# Mutating a nanobody against a SnoaL-like protein

The target is a SnoaL-like domain-containing protein from Alphaproteobacteria.

Target sequence: MACRGSRRGCSPPLAGQTTMPIELPTPIAAYVAANARLDVDGMLASFSADAVLRDNGTAFRGHAEIRRLLEEEVVAASAIFTPDSVRHEDGQVVVEGPAHGDFKGSPIRFTYRFTLGNDAIKAVEITA

Starting nanobody, numbered sequentially along its chain: QVQLQESGGGLVQPGGSLTLSCAASGYTIEGKGMGWFRQAPGKENEGVAAIRGVFGVITYADSVKGRFTISRDNAKDTVYLRMNSLKPEDTAIYYCASRGYVRLEPSEYYYWGQGTQVTVSS

A model of the two together, with the target as the first chain:
């Protein structure tokens, strides 16, 4: 059991026996959990009030616009993102993995580039 | 410079088929909202079909459901509208539009093509 005294949710490492989620910063983990339930309010709660979501270059600013994207794309397609990698680059948290859902070509691999602040998502860029 | 260029319009008899194409240049369509709109003489611009996002969520106007199919080819930056079982009421100038949402509202789209005429007559 390796615990470094981190406040990031100290858990024992598990090897080879179960499918365990990768370690994600709290607001990202909350977003992923809410997405697994297709819970728009839960997904939105991870974003700061002035957050910017960029979906392949198109910007959605603030909760009202982000909610519309989540409803019209994510929920409409029943799309569930399952992260399988995380890394930290240039002050961003880069999370990758497949999204499965009710859409042609499922699954599709996505890259999420998160910018965090005040324990919330301030910005995310999503590319496939 | 973003440009959308429609093609494939023409004269067709009732019951016939046409496929419209919209080629984008200076613009990558993958993940973007793309739509087809039409304007018949004396009528307002109305939405026909839209496709948005990487998942390709599609919306059709009720008047074309079951007859028209929107699709896209991201590698060619091209959106298509396959129109089957055409009726005289489908006669209009058809416009491709981009950078919008899945809702069929012209005011939600930024970039517009020049249009292509579709005429359905016996």
């Amino acid at each position: 059991m390796a615990c470094r005294g981190s406040r990031r949710g100290c858990s024992p490492p598990l090897a080879g026996q179960t499918t365990m989620p990768i370690e994600l910063p709290t607001p990202i983990a909350a977003y992923v959990a809410a997405n697994a339930r297709l819970d728009v309010d839960g997904m939105l709660a991870s974003f700061s009030a002035d957050a910017v979501l960029r979906d392949n270059g198109t910007a959605f600013r603030g909760h009202a616009e982000i909610r519309r994207l989540l409803e019209e794309e994510v929920v409409a397609a029943s799309a569930i993102f399952t992260p399988d990698s995380v890394r930290h680059e240039d002050g961003q948290v880069v999370v990758e993995g497949p999204a499965h859902g009710d859409f042609k070509g499922s699954p599709i691999r996505f890259t999420y580039r998160f910018t965090l602040g005040n324990d919330a998502i301030k910005a995310v860029e999503i590319t496939a | 410079q973003v440009q959308l260029q429609e093609s494939g319009g023409g004269l067709v008899q009732p019951g016939g088929s046409l496929t419209l194409s919209c080629a984008a240049s200076g613009y990558t369509i993958e993940g973007k909202g793309m739509g087809w709109f039409r304007q018949a003489p004396g009528k307002e611009n109305e939405g026909v079909a839209a496709i948005r996002g990487v998942f390709g969520v599609i919306t059709y106007a009720d008047s074309v459901k079951g007859r028209f199919t929107i699709s896209r080819d991201n590698a060619k930056d091209t959106v298509y509208l396959r129109m089957n079982s055409l009726k005289p009421e489908d006669t209009a100038i058809y416009y491709c539009a981009s950078r919008g949402y899945v809702r069929l509202e012209p005011s939600e789209y930024y970039y517009w093509g020049q249009g292509t005429q579709v005429t359905v007559s016996s």

All structures and outcomes here are computed predictions, and none has been measured in an experiment.

## 1. G53A and F55T

How does the starting nanobody respond to G53A and F55T, both in CDR2?

The mutant ranks lower, so the starting design remains the current lead. Binder G53 only grazes target E73, while binder F55 rests against a hydrophobic patch of target A77, A79, F103 and F110. The mutant cannot be placed reliably. Threonine is probably too small and polar for that patch, although the methyl added at 53 may also matter.

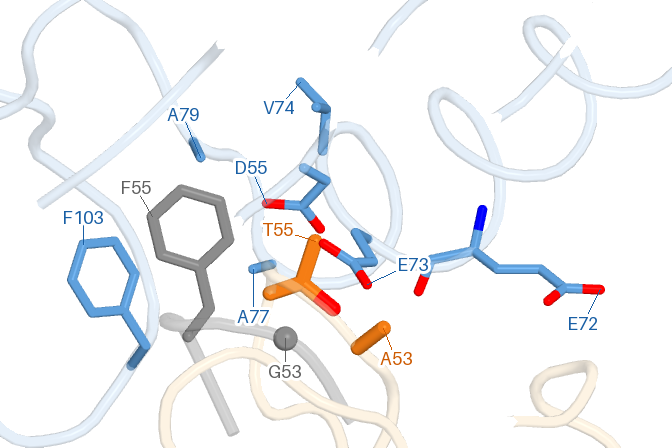
G53A and F55T are overlaid on the earlier pose near target E73, A77, A79 and F103, with old side chains gray, new ones orange and target residues blue. In every panel, a dashed line is a polar contact in that particular model; the text counts only contacts that most of the models share.

## 2. R52H and F55W

What happens when CDR2 takes R52H and F55W?

This pair ranks lower and is dropped. Binder R52 forms salt bridges with target D55 and E73 and lies against target F60. Histidine is shorter and mostly neutral, and tryptophan may crowd the patch that binder F55 occupies. No dependable pose emerges, and either mutation could be responsible.

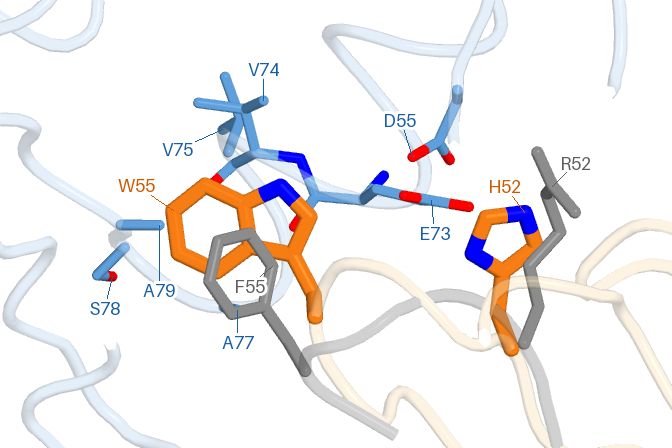
R52H and F55W are laid onto the earlier pose beside target D55, E73, A77 and A79.

## 3. R52I

How does the binder fare with R52I alone?

It ranks lower than the current lead, which stays. Isoleucine offers a hydrophobic surface but cannot replace arginine's salt bridges to target D55 and E73. The mutant's position on the target is uncertain, but the result suggests that this acidic spot favors a long, positive side chain.

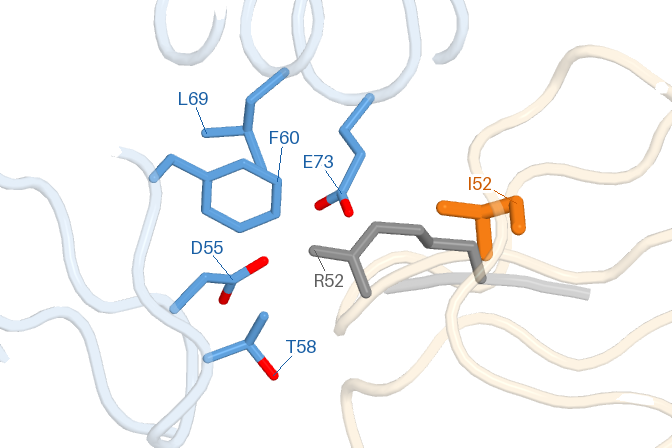
R52I is shown with target D55, F60 and E73.

## 4. Y101F

What does Y101F, which removes a hydroxyl from CDR3, do?

The ranking is about the same, and Y101 is kept. Either ring sits against target F60 and R68, and in the mutant binder F55 also meets target E73. At this stage the ring seems to matter more than its hydroxyl.

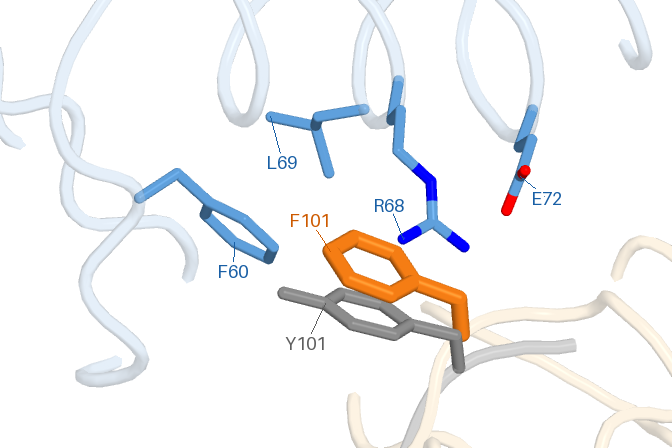
Y101F appears among target F60, R68, L69 and E72.

## 5. E108L

Where does E108L in CDR3 leave the design?

It ranks lower, so the glutamate stays. Binder E108 forms a salt bridge with R68 on a target helix, which leucine cannot do. Losing that charge pairing is a plausible cause, though the mutant yields no trustworthy pose to inspect.

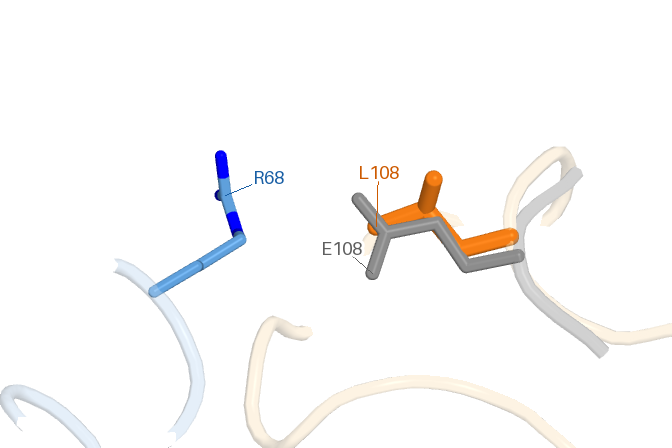
E108L is drawn with target R68.

## 6. G31Y

What follows from adding a ring to CDR1 through G31Y?

The mutant ranks higher and becomes the current lead. Glycine hardly reaches target D55 and N56, whereas tyrosine lies against target N56 and A128 and hydrogen-bonds to the A128 backbone. Binder F55 gains contact with target E73, while binder R52 and V54 lose their packing on target F60 and A128, respectively. The surface newly covered by tyrosine apparently outweighs those losses.

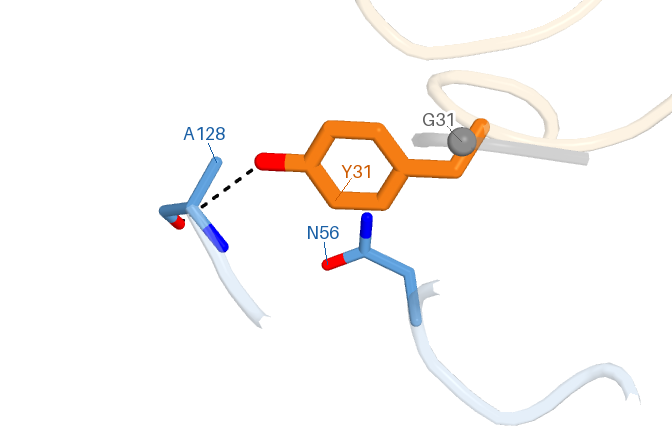
G31Y is shown beside target N56 and A128.

## 7. R52E and V57I

How do R52E and V57I in CDR2 compare with the current lead?

Together they rank far lower, and neither is kept. In the current lead, binder R52 pairs with target D55 and E73, and binder V57 touches target E73 and A76. The mutant has no well-defined placement. Putting a negative charge beside these acids probably causes repulsion, although the milder V57I is not tested separately.

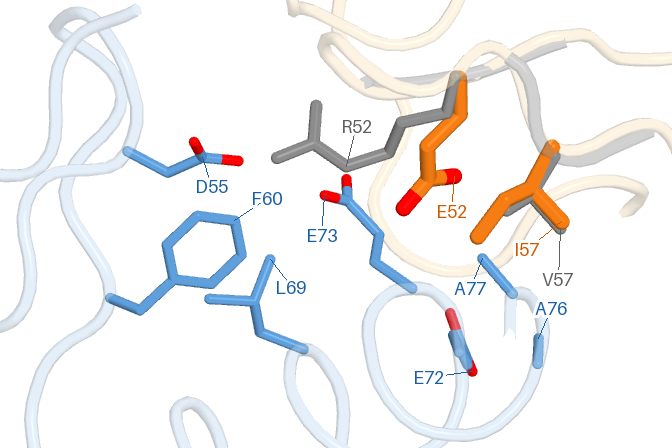
R52E and V57I are superimposed on the earlier pose near target D55, E73 and A76.

## 8. V57L

What is the effect of lengthening a CDR2 side chain with V57L?

The rank hardly moves, and the current lead stands. Leucine retains valine's contacts with target E73 and A76 and extends to A77. However, binder Y31 loses its packing and hydrogen bond with target A128, so the gain and the loss may cancel.

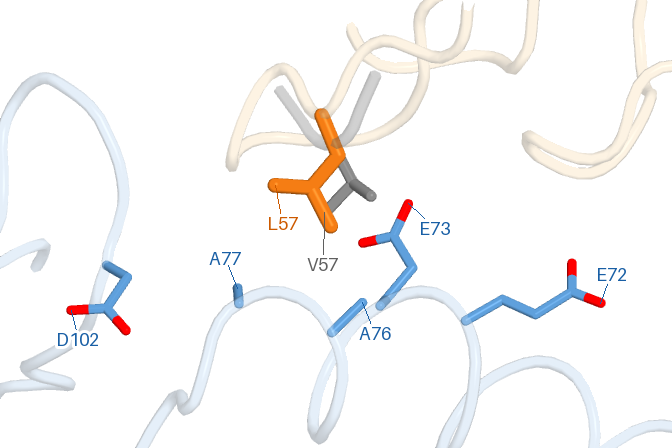
V57L appears with target E73, A76 and A77.

## 9. K32S and Y109D

What comes of combining K32S in CDR1 with Y109D in CDR3?

This mutant ranks far higher, and both mutations join G31Y in the current lead. Binder K32 hydrogen-bonds to target T58 and the backbone of target N56, while serine only brushes N56. Binder position 109 makes no lasting contact before or after.

The pose shifts. Binder Y31 trades its packing on target N56 and its hydrogen bond to A128 for a backbone hydrogen bond to N56 and packing on target I108. Binder R52 loses its salt bridge to target D55 and settles against E72. The shorter serine might permit this rearrangement, but the effects of the two mutations cannot be separated.

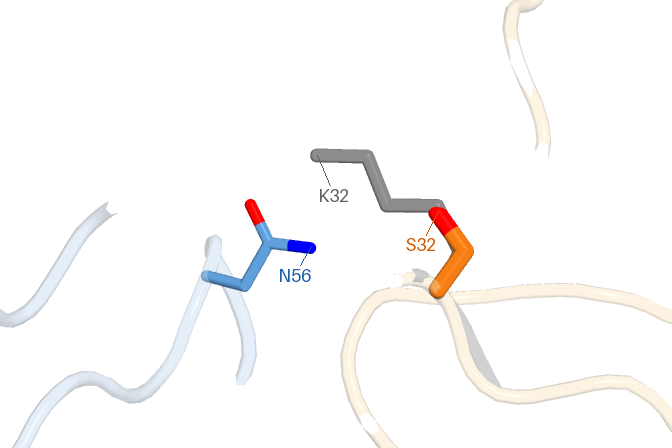
K32S is shown near target N56, with the old binder laid onto the new pose.

## 10. G53N and V57N

How does CDR2 fare with two asparagines, G53N and V57N?

The pair ranks lower and is set aside. Binder N53 hydrogen-bonds to target E73, which glycine scarcely touches, and binder R52 and Y101 also gain polar contacts with E73. Yet binder N57 gives up valine's contact with target A76, and binder Y31, R52 and F55 lose packing on target I108, E72 and A77, respectively. The new polar contacts may not repay the lost packing.

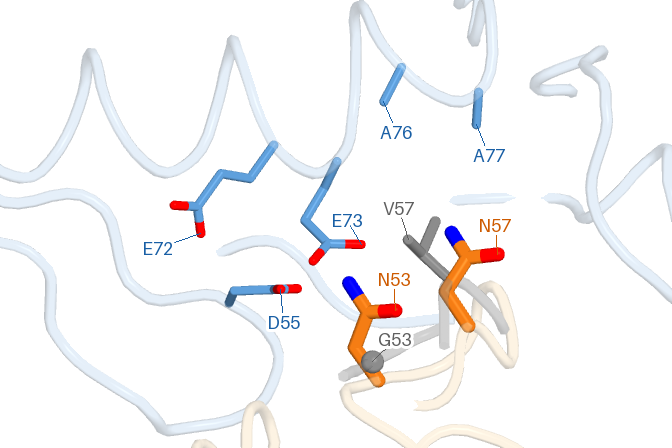
G53N and V57N are drawn with target E72, E73, A76 and A77.

## 11. G100A and R103K

What do G100A and R103K in CDR3 do to the ranking?

The mutant ranks far lower, leaving the current lead in place. Binder K103 keeps the salt bridge to target E72 but loses arginine's packing on target R68 and E72. Binder A100 touches target N56 in place of glycine's backbone hydrogen bond to target T58, and neighboring binder Y101 loses its own backbone bond and packing there. A side chain at 100 may push the loop off this target strand, though R103K could contribute.

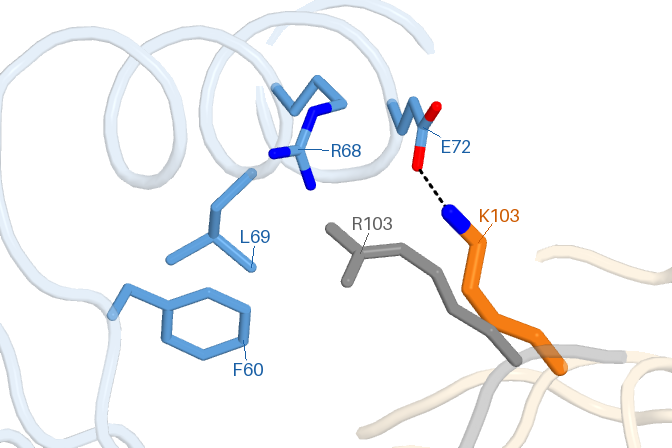
R103K is shown among target F60, R68, L69 and E72.

## 12. G100K and R103V

What if the same binder positions take G100K and R103V?

This combination also ranks far lower and is discarded. No reliable complex is predicted. Valine cannot reproduce the salt bridge from binder R103 to target E72, and lysine may not fit where glycine brings the backbone close to target T58.

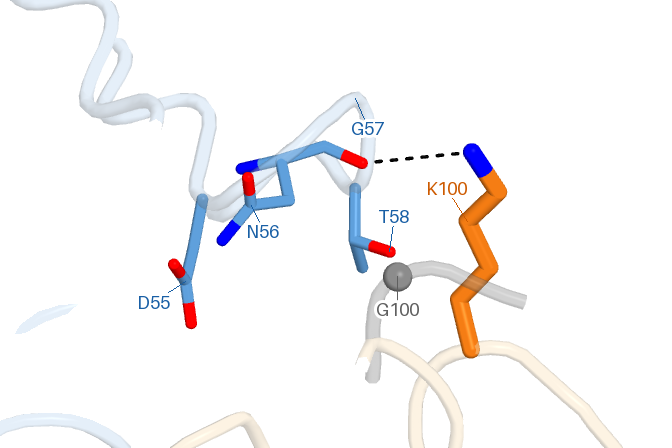
G100K appears beside target D55, N56, G57 and T58.

## 13. F55Y and G100N

How does a mutant with F55Y in CDR2 and G100N in CDR3 rank?

It ranks far lower, so the current lead is unchanged. Binder Y55 touches the same target residues as phenylalanine. Binder N100 packs against target N56 and hydrogen-bonds to its backbone, but the backbone bonds from binder 100 and 101 to target T58 disappear, as does the one from binder Y31 to N56. This again suggests a need for glycine at 100, though a cost from the added hydroxyl at 55 remains possible.

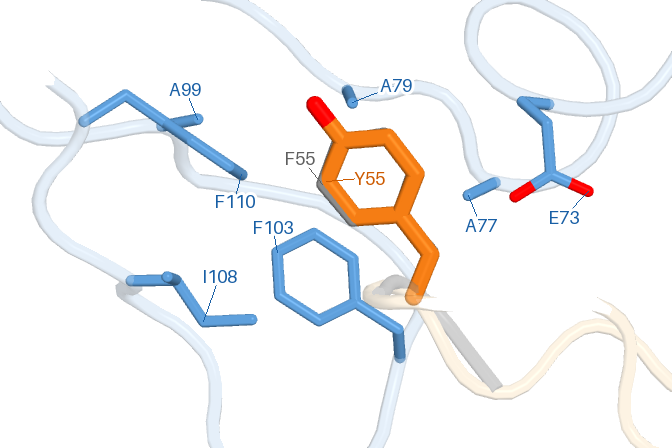
F55Y is drawn with target E73, A77, A79, F103 and F110.

## 14. E30R and V57G

What results from E30R in CDR1 together with V57G in CDR2?

The mutant ranks higher, and both mutations enter the current lead. Binder position 30 has no persistent target contact in either form, and glycine at 57 gives up target A76. Binder R52 gains a salt bridge and binder Y101 a hydrogen bond, both to target E73, while binder R52 and F55 lose packing on target E72 and A77, respectively. Similar changes accompany the lower rank of mutant 10, so the contacts do not readily explain this result.

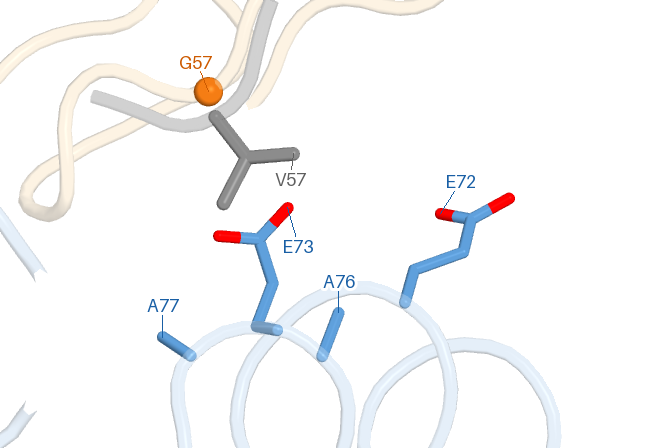
V57G is shown near target E72, E73, A76 and A77.

## 15. V54I and R99G

How does the design respond to V54I in CDR2 and R99G in CDR3?

It ranks far lower, and both mutations are left behind. Isoleucine meets target I108 and F110 just as valine does. Binder R99 only skims target T58, glycine makes no steady contact, and binder Y31 loses target I108. These modest changes hardly account for so large a drop; perhaps R99 helps shape CDR3.

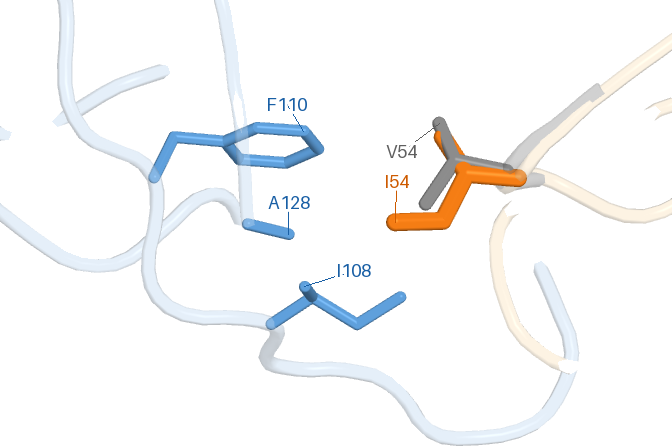
V54I appears with target I108, F110 and A128.

## 16. F55L

What happens when F55L swaps a CDR2 ring for a branched side chain?

The mutant ranks about level with the current lead, which keeps F55. Leucine still reaches target E73, F103 and F110, though it misses A79. The patch appears to need hydrophobic bulk more than an aromatic ring.

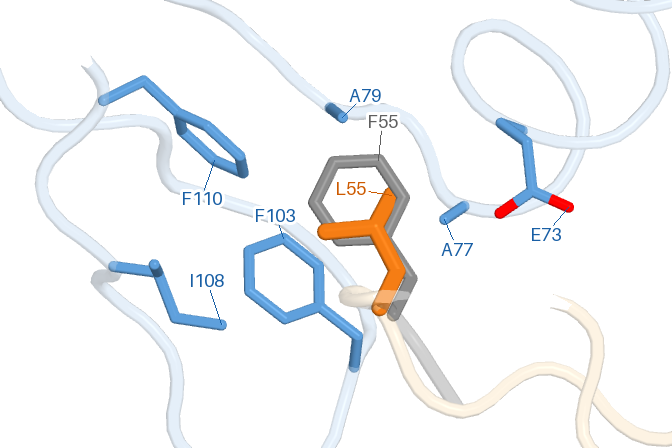
F55L is drawn among target E73, A79, F103 and F110.

## 17. S32K and F55S

Where do S32K, which restores the CDR1 lysine, and F55S in CDR2 place the design?

It ranks far lower, and neither mutation is adopted. Lysine, like serine, makes only glancing contact with target N56. Binder S55 hydrogen-bonds to target E73 but abandons target A79, F103 and F110, and binder Y101 loses its hydrogen bond to E73. Uncovering the hydrophobic patch is a likely cause, although reversing K32S may add to it.

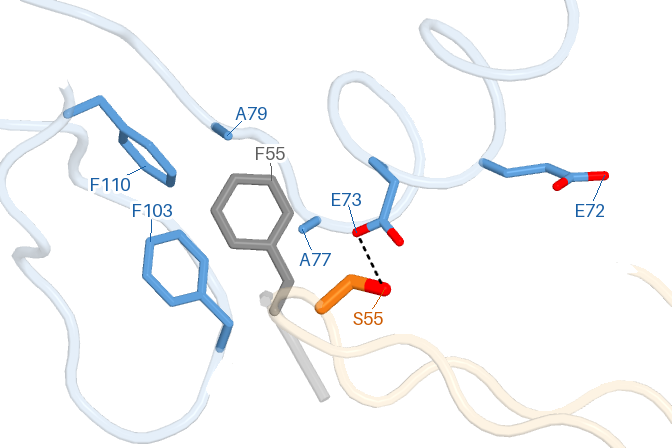
F55S is shown with target E73, A79, F103 and F110.

## The resulting design and what the target favors

The best design overall is mutant 14, which carries E30R, G31Y, K32S, V57G and Y109D. It ranks far higher than the start, and its interface is predicted with confidence.

Final sequence: QVQLQESGGGLVQPGGSLTLSCAASGYTIRYSGMGWFRQAPGKENEGVAAIRGVFGGITYADSVKGRFTISRDNAKDTVYLRMNSLKPEDTAIYYCASRGYVRLEPSEDYYWGQGTQVTVSS

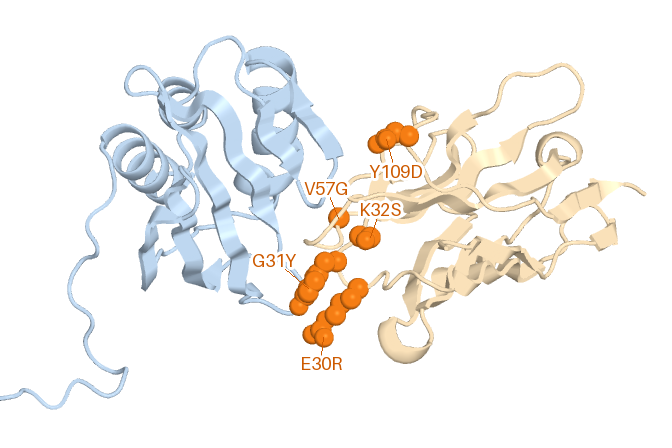
The whole final complex shows the target in pale blue and the binder in pale orange, with side chains that differ from the start as orange spheres.

In CDR1, the predictions favor tyrosine over glycine at 31, where it covers target I108 and A128 and hydrogen-bonds through its backbone to target N56. Binder S32 with D109, and R30 with G57, are favored as pairs, with no evidence for any of them alone.

In CDR2, they favor arginine at 52, which pairs with target E73 and hydrogen-bonds to the backbone of target E72. Hydrophobic side chains suit the positions nearby: binder V54 lies against target I108 and F110, and phenylalanine or leucine at 55 covers target F103 and F110.

In CDR3, they favor glycine at 100 and an aromatic ring at 101, with both backbones bonded to target T58 and the ring against target F60 and L69. Complementary charges meet the target helix, with binder R103 at target E72 and an acid at target R68. That acid is binder E108 at the start and E105 in the final design.

The predictions argue against removing the charge at binder 52 or 108. On the less direct evidence of paired mutations, they also disfavor small polar residues at 55, side chains at 53 or 100, and replacing binder R99 or R103.